The target was 2-dehydro-3-deoxyphosphogluconate aldolase from Bacillales.

Target sequence: MPNVLNTLHQSKVIAIIRGIELTQAPPLFEALAAGGIQLAEVTLNTPNALQIIDHMREKYDGRMIIGAGTVLNASKAVEAIHAGAEFLISPNVDQGMIETALAHQVTPMPGAMTPTEIVQAMNYGAPIVKLFPCSSLGPSYLKELRGPLNELNILAVGGITKENAPSYLQAGASSVGIGGNLVALHEIQQGNYSAITTYAEQLMAAVHAVNFQTF

Starting nanobody (VHH), numbered sequentially along the chain: EVQLVESGGGVVQPGGSLRLSCAASGFSLSDRANYWYRQAAGIERELIASINIEGRTWYVDSVKGRFTISRDNSENTMYLQMNSLRAEDTGLYYCASMSQRRRRSRRATLYWGQGTLVTVSS

Predicted starting complex, target first:
Amino acid sequence: MPNVLNTLHQSKVIAIIRGIELTQAPPLFEALAAGGIQLAEVTLNTPNALQIIDHMREKYDGRMIIGAGTVLNASKAVEAIHAGAEFLISPNVDQGMIETALAHQVTPMPGAMTPTEIVQAMNYGAPIVKLFPCSSLGPSYLKELRGPLNELNILAVGGITKENAPSYLQAGASSVGIGGNLVALHEIQQGNYSAITTYAEQLMAAVHAVNFQTF
Amino acid sequence: EVQLVESGGGVVQPGGSLRLSCAASGFSLSDRANYWYRQAAGIERELIASINIEGRTWYVDSVKGRFTISRDNSENTMYLQMNSLRAEDTGLYYCASMSQRRRRSRRATLYWGQGTLVTVSS
Repeated sequence: MPNVLNTLHQSKVIAIIRGIELTQAPPLFEALAAGGIQLAEVTLNTPNALQIIDHMREKYDGRMIIGAGTVLNASKAVEAIHAGAEFLISPNVDQGMIETALAHQVTPMPGAMTPTEIVQAMNYGAPIVKLFPCSSLGPSYLKELRGPLNELNILAVGGITKENAPSYLQAGASSVGIGGNLVALHEIQQGNYSAITTYAEQLMAAVHAVNFQTF
Repeated sequence: EVQLVESGGGVVQPGGSLRLSCAASGFSLSDRANYWYRQAAGIERELIASINIEGRTWYVDSVKGRFTISRDNSENTMYLQMNSLRAEDTGLYYCASMSQRRRRSRRATLYWGQGTLVTVSS
């Protein structure tokens, strides 16, 4: 969907939500929105993930774009789309997931690590590829990857923090995905949603301070 | 009224063939993605084949090369041609169709048929 990709290009950030309870979703989403987050993914291995997507999609329509993560195959893609997911993220390249998303005008963001996997995702029609896991690869890997694959639209994910997100953007990522460092379960369990808002604000400030070199 | 009706199920020997049909009324199959699912006893429904608006197909690995999904727009019917059937293909077969999202806030609707039984036994 053009609206998803345009919003991601401007916002630079997807919040990755994993392992929350259904009752924690409303205050969490409100905290993320207050911190400037415009895109959030609920991983399908989260308890009641489809219900969370469905309810938050309705509540935050017009305020936040909500997608599904850990969408490993076509069957899970259909389930997520039915629940209202606006984009689908996976750790893997699966043809069925990508083609199902495209058939429903939902944005697929398949995960890949190597040039062969990235090119295959593009050949299936993926408009953006998740580079994962960045905690193992680092920004220099991404920079080298951009040499032969210089027109890639890359979402960097894995070990991203408010401190290192600028490095990945400087290395050529168009956007970053951030999980437990932003969506901190221990803060959620203690009801400390203001800490999540503060982290989001600091993350967004750091990300938007980055000066990109036009190529 | 949206309706999907499957037919063509039956008993067949291993190695045999069956052709399933899914007749749609109240909407056009050509305007959306369409699916075949199967369900063995005690197991969740499994997506096995799909065909999108442009006619592009996808198959789960366990049926690839043996099953073919197709659509006849003039009859508003889709088909599943099942060749080289195996005992593990036994189950209830459903067709499904998902409406296009018209607006960002509206959810897609997934319509189901009633199912048709396929039994593969010697």

All structures and binding effects described here were predicted by computation, and none was measured in the laboratory.

The first variant carried A33→V in CDR1 of the binder, and its predicted effect on binding was strongly favorable. Alanine had only grazed target H104, whereas valine packed against both A103 and H104. Its two extra methyl groups probably filled space beside this target helix. Binder L47 and S99 also gained backbone hydrogen bonds to target S75 and H104, respectively. The variant became the parent sequence, the best design so far and the basis for the next comparison.

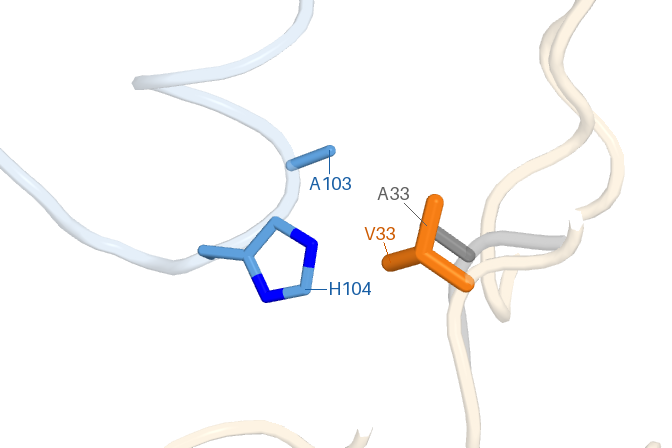
Binder A33→V beside target A103 and H104, with the old side chain in gray, the new one in orange and target residues in blue. Throughout, dashed lines are the polar contacts of just the one model drawn; the text goes by what most predictions agree on, which may be fewer bonds.

The paired replacements W58→M in CDR2 and R106→G in CDR3 amounted to a downgrade in predicted binding. Tryptophan had covered target A74, Q95, G96 and E99, of which methionine retained only G96 and E99. Glycine gave up the arginine's marginal contacts with target R57 and E58. Loss of the broad aromatic surface was a plausible cause, although neither replacement was tested alone, and neither was kept.

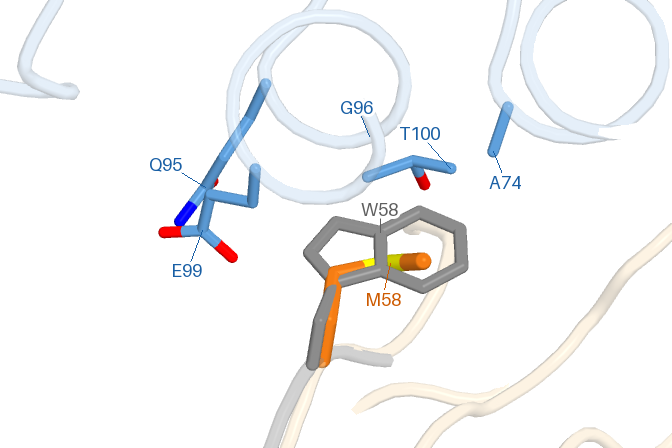
Binder W58→M with target A74, Q95, G96, E99 and T100.

The R102→K replacement in CDR3 seemed to do little to modelled binding. Neither arginine nor lysine made a stable contact with the target, and the positive charge was conserved. Neighboring binder R101 lost a hydrogen bond to the backbone of target G84 at no evident cost. The parent sequence was retained.

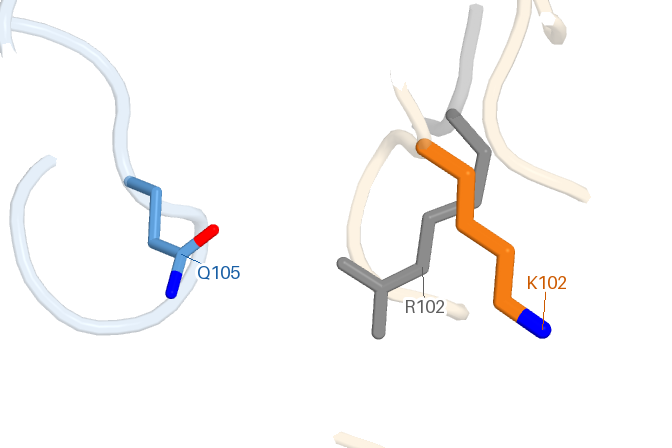
Binder R102→K shown with target Q105.

Our calculations indicated that R102→Y was roughly neutral toward complex formation. Tyrosine likewise found no lasting partner, and the same hydrogen bond from binder R101 disappeared. Tolerance of both a basic and an aromatic replacement suggested that this side chain contributed little to the interface. Arginine stayed in place.

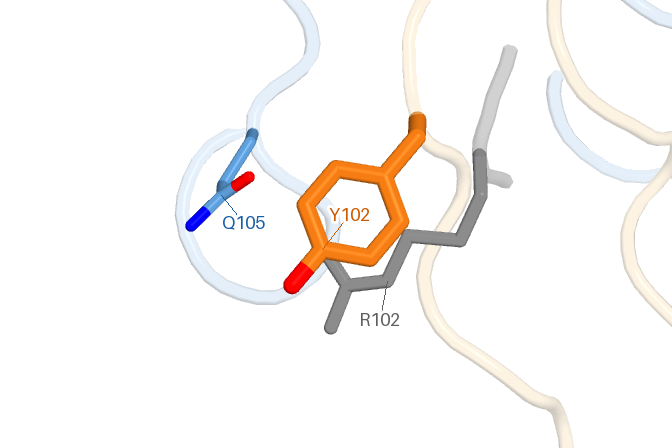
Binder R102→Y shown with target Q105.

N52→K in CDR2 was predicted to weaken binding. Asparagine had made only glancing contact with target A103, while the longer lysine lay against E99 and A103. Elsewhere, however, binder L47 and S99 lost their backbone hydrogen bonds, and W58 lost its packing against target E99. Accommodating lysine may have disturbed contacts worth more than those it added, and it was not carried forward.

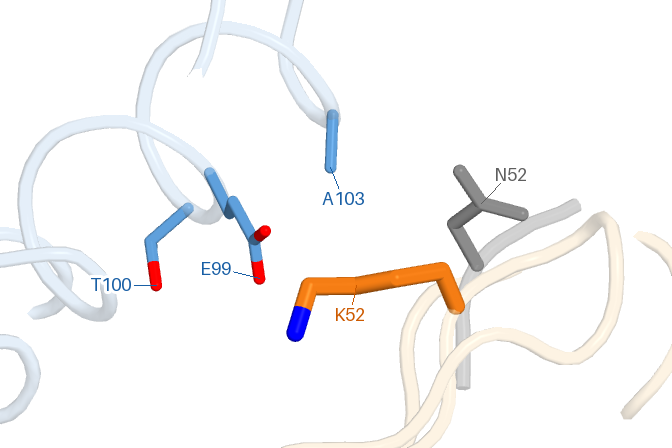
Binder N52→K with target E99, T100 and A103.

For R106→E in CDR3, the computed effect on binding was favorable. Arginine had only brushed target R57 and E58, and glutamate made no persistent contact, so any benefit appeared to be indirect. Binder R104 gained packing against target P2 and D61, and R101 switched its hydrogen bond from the backbone of target G84 to that of H82, although binder S99 lost its bond to target H104. An acidic residue may have eased repulsion within this arginine-rich loop and helped its neighbors settle. This variant became the parent sequence.

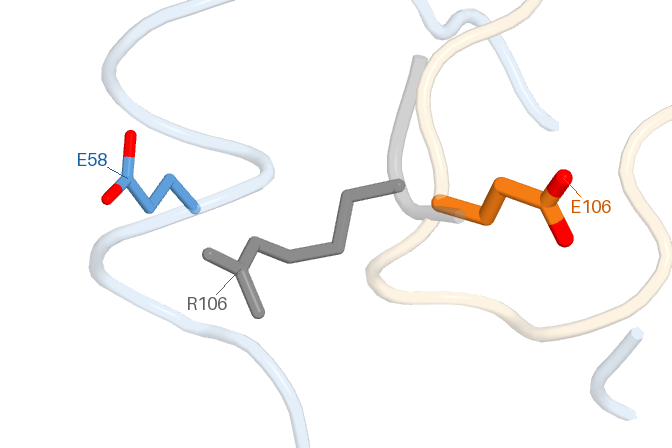
Binder R106→E shown with target E58.

R104→L in CDR3 represented a downgrade in expected binding. Arginine had formed salt bridges with target D61 and E86, donated a hydrogen bond to the backbone of M64 and packed against P2 and D61. Leucine kept the backbone hydrogen bond to target R57 and rested against R57 and E86, but its side chain could supply none of the polar interactions. Those apparently outweighed the cost of placing a positive charge near target R57. Binder R101 and A108 also lost hydrogen bonds to target H82, and the replacement was dropped.

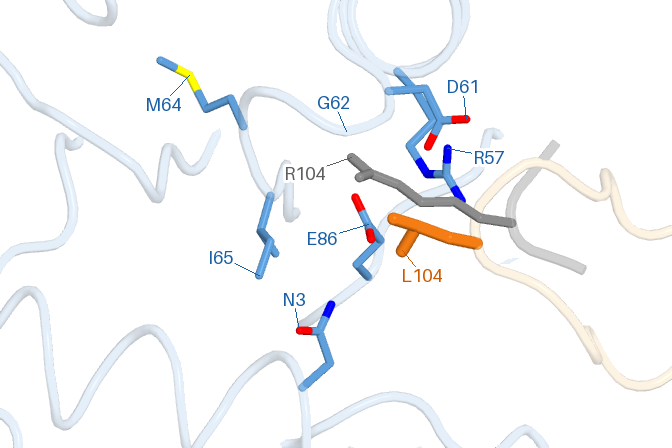
Binder R104→L among target residues including R57, D61, M64 and E86.

The Y35→R replacement in CDR1 seemed to hurt predicted binding severely. Tyrosine had packed against target V78 while hydrogen bonding to target H104, a dual role suited to a ring with a hydroxyl at its edge. The arginine variant could not be placed reliably on the target, so its contacts were unknown. A flexible, charged side chain was presumably a poor match for this partly nonpolar site, and tyrosine was retained.

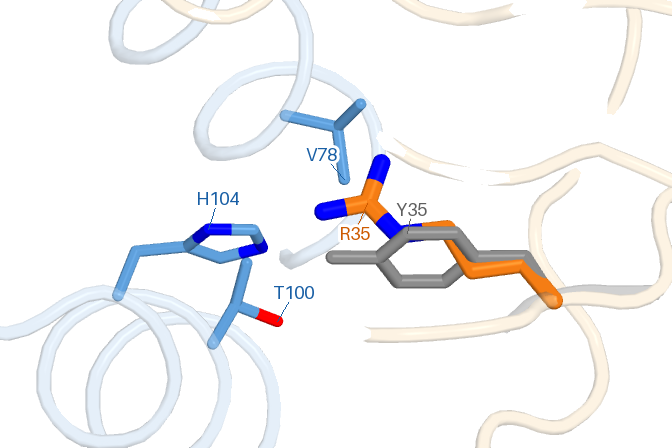
Binder Y35→R, laid onto the earlier design's pose, with target V78, T100 and H104.

Our calculations indicated that R101→L together with R107→N, both in CDR3, strongly disfavored complex formation. In the parent sequence, R101 had hydrogen bonded to the backbone of target H82 while lying near the like-charged R57, and R107 had formed salt bridges with target D54 and E58. No dependable binding geometry emerged for the variant. A short, neutral asparagine could not reproduce those salt bridges, nor leucine the side-chain hydrogen bond, but the comparison did not separate the two losses. Both replacements were discarded.

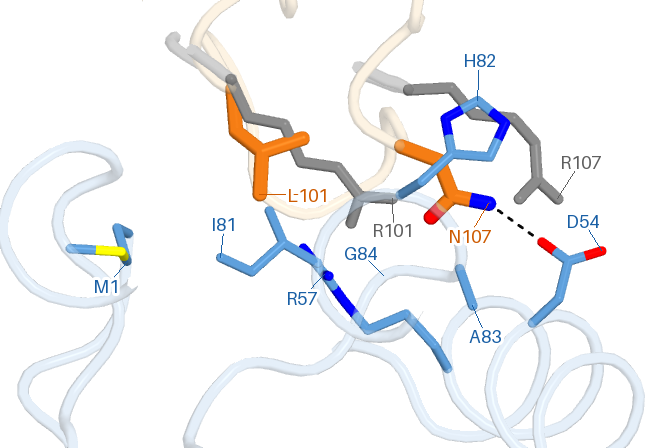
Binder R101→L and R107→N with target residues including D54, R57, H82 and G84.

R56→K in CDR2 was predicted to leave binding essentially as it was. Lysine preserved the salt bridge that arginine had made with target E99, so the two basic residues appeared interchangeable here. The parent sequence was unchanged.

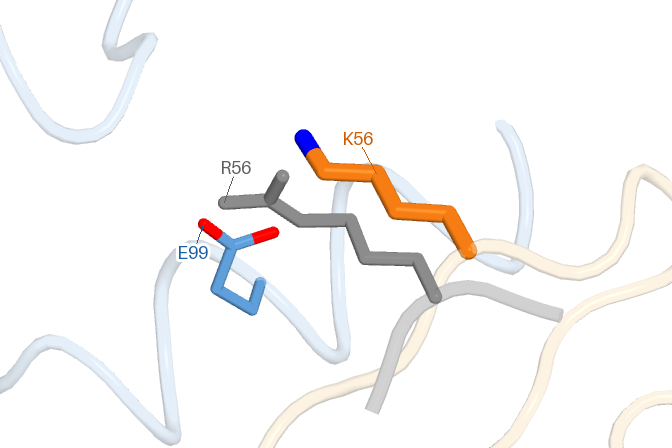
Binder R56→K beside target E99.

The modelled effect of A108→P in CDR3 on binding was negligible. Alanine had made a backbone hydrogen bond to target H82, whereas proline, which has no amide hydrogen, packed against target I81 instead. Other contacts also lapsed, including the salt bridge between binder R107 and target E58. The new packing or a stiffer loop may have offset these losses, but proline was not adopted.

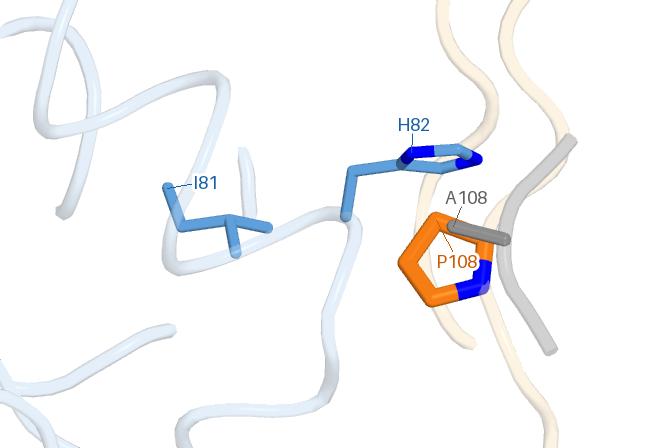
Binder A108→P with target I81 and H82.

Taken together, R56→N in CDR2 and Q100→I in CDR3 were an upgrade to predicted binding. Asparagine gave up the salt bridge with target E99 and found no steady substitute. At binder position 100, a hydrogen bond to the backbone of target A103 was exchanged for packing against H104 and Q105. Binder S99 regained its backbone hydrogen bond to target H104, and R101 bonded to the backbone of target A85 in place of H82. Nonpolar packing by isoleucine offered a plausible explanation, but the individual contributions were not resolved. Both replacements entered the parent sequence.

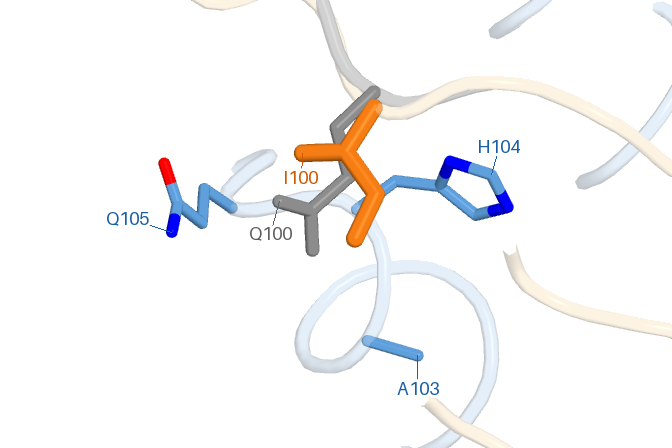
Binder Q100→I with target A103, H104 and Q105.

The L110→Y replacement in CDR3 appeared to hurt computed binding. Leucine had rested on target H82, and tyrosine reached both H82 and V78. However, binder framework residue E44 lost its salt bridge with target K76, along with its proximity to the like-charged E79, and binder R101 lost its bond to target A85. The larger ring may have shifted the binder enough to cost more than it gained locally. Leucine was kept.

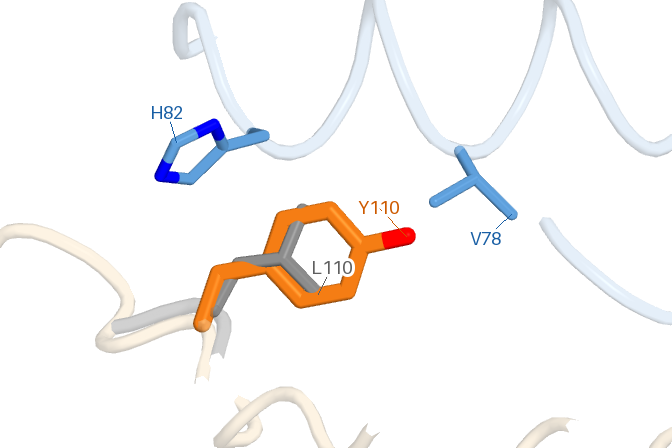
Binder L110→Y with target V78 and H82.

By our calculations, R101→P in CDR3 was about neutral toward complex formation. Arginine had hydrogen bonded to the backbones of target I81 and A85 and packed against G84, but it also sat near the positive charge of target R57. Proline made no consistent contact, while binder R107 gained packing against R57. Relief of repulsion may have balanced the lost bonds. This tolerance hinted that R107→N had been the more damaging partner of R101→L, although both the substituting residue and the parent sequence differed. Proline was not carried forward.

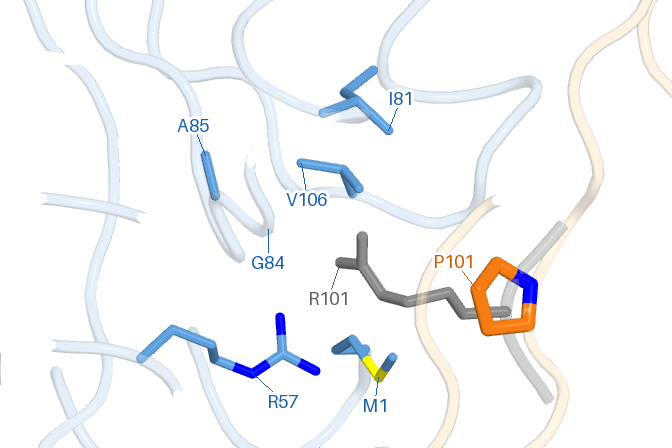
Binder R101→P with target residues including R57, I81, G84 and A85.

N52→F in CDR2 combined with R101→E in CDR3 was predicted to leave binding much as it was. Phenylalanine packed against target E99 and A103, where asparagine had scarcely reached A103. Glutamate traded the arginine's hydrogen bonds to the target backbone for a salt bridge with R57, turning a repulsion into an attraction. The contacts did not show whether each replacement was neutral or the two cancelled, and neither was kept.

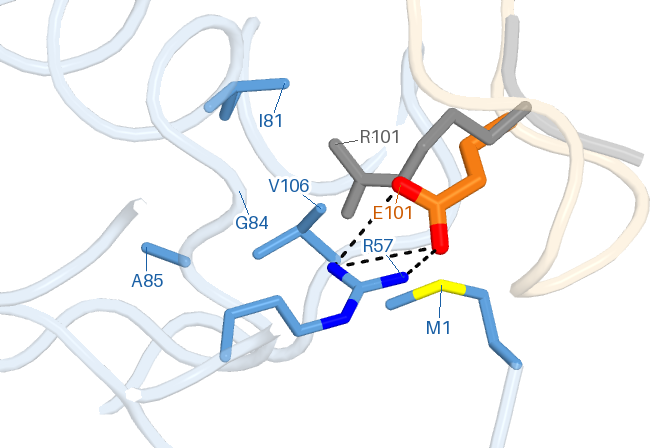
Binder R101→E with target residues including R57, I81, G84 and A85.

For I100→L with R102→K, both in CDR3, the predicted effect on binding was close to null. Leucine kept the isoleucine's packing against target Q105 but not H104, and binder position 102 again had no stable partner. Hydrogen bonds from binder S99 to target H104 and from binder R101 to target A85 were also lost. The contacts did not explain why these losses cost so little. The parent sequence was retained.

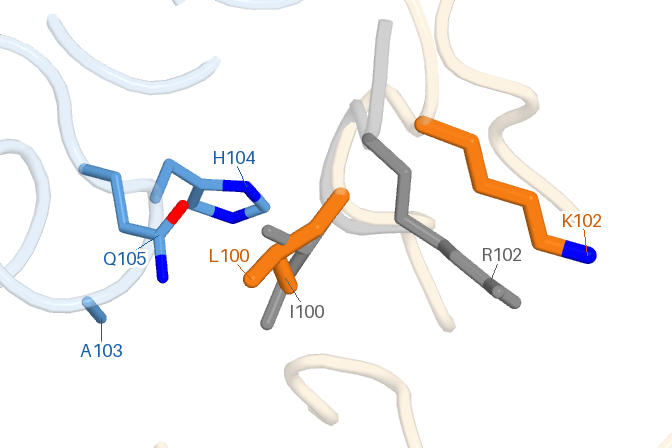
Binder I100→L and R102→K with target A103, H104 and Q105.

The best design overall carried A33→V, R56→N, Q100→I and R106→E. Its predicted binding was far better than that of the starting nanobody, and its interface was modelled with confidence.

Final sequence: EVQLVESGGGVVQPGGSLRLSCAASGFSLSDRVNYWYRQAAGIERELIASINIEGNTWYVDSVKGRFTISRDNSENTMYLQMNSLRAEDTGLYYCASMSIRRRRSERATLYWGQGTLVTVSS

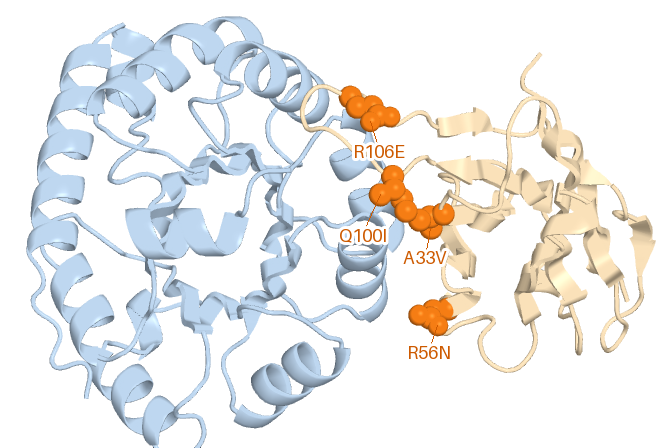
The whole final complex, with the target in pale blue, the binder in pale orange and side chains that differ from the start as orange spheres.

Overall, the predictions favored a binder that covered the target's helical surface with nonpolar and aromatic side chains. These included a compact valine at binder position 33 against target A103 and H104, a tyrosine at 35 that packed on V78 and hydrogen bonded to H104, and probably a broad tryptophan at 58 over A74, Q95 and G96. A branched aliphatic residue at binder position 100 suited the area around target Q105. The patch was completed by binder L47 on target A74 and S75, binder M98 on target V78, I81, H82 and H104, and binder L110 on target H82, although L47 and M98 were never varied.

Beside this patch, the predictions favored positive charge where it met acidic partners, with binder R104 engaging target D61 and E86 and, less certainly, binder R107 engaging target D54 and E58. At binder position 106, which lacked a firm partner, glutamate was preferred to arginine, while positions 56, 101 and 102 tolerated change. The modelled results argued against arginine at 35, lysine at 52, leucine at 104, tyrosine at 110 and the joint removal of R101 and R107. They also cautioned against larger side chains that added a local contact at the expense of hydrogen bonds or salt bridges elsewhere in the interface.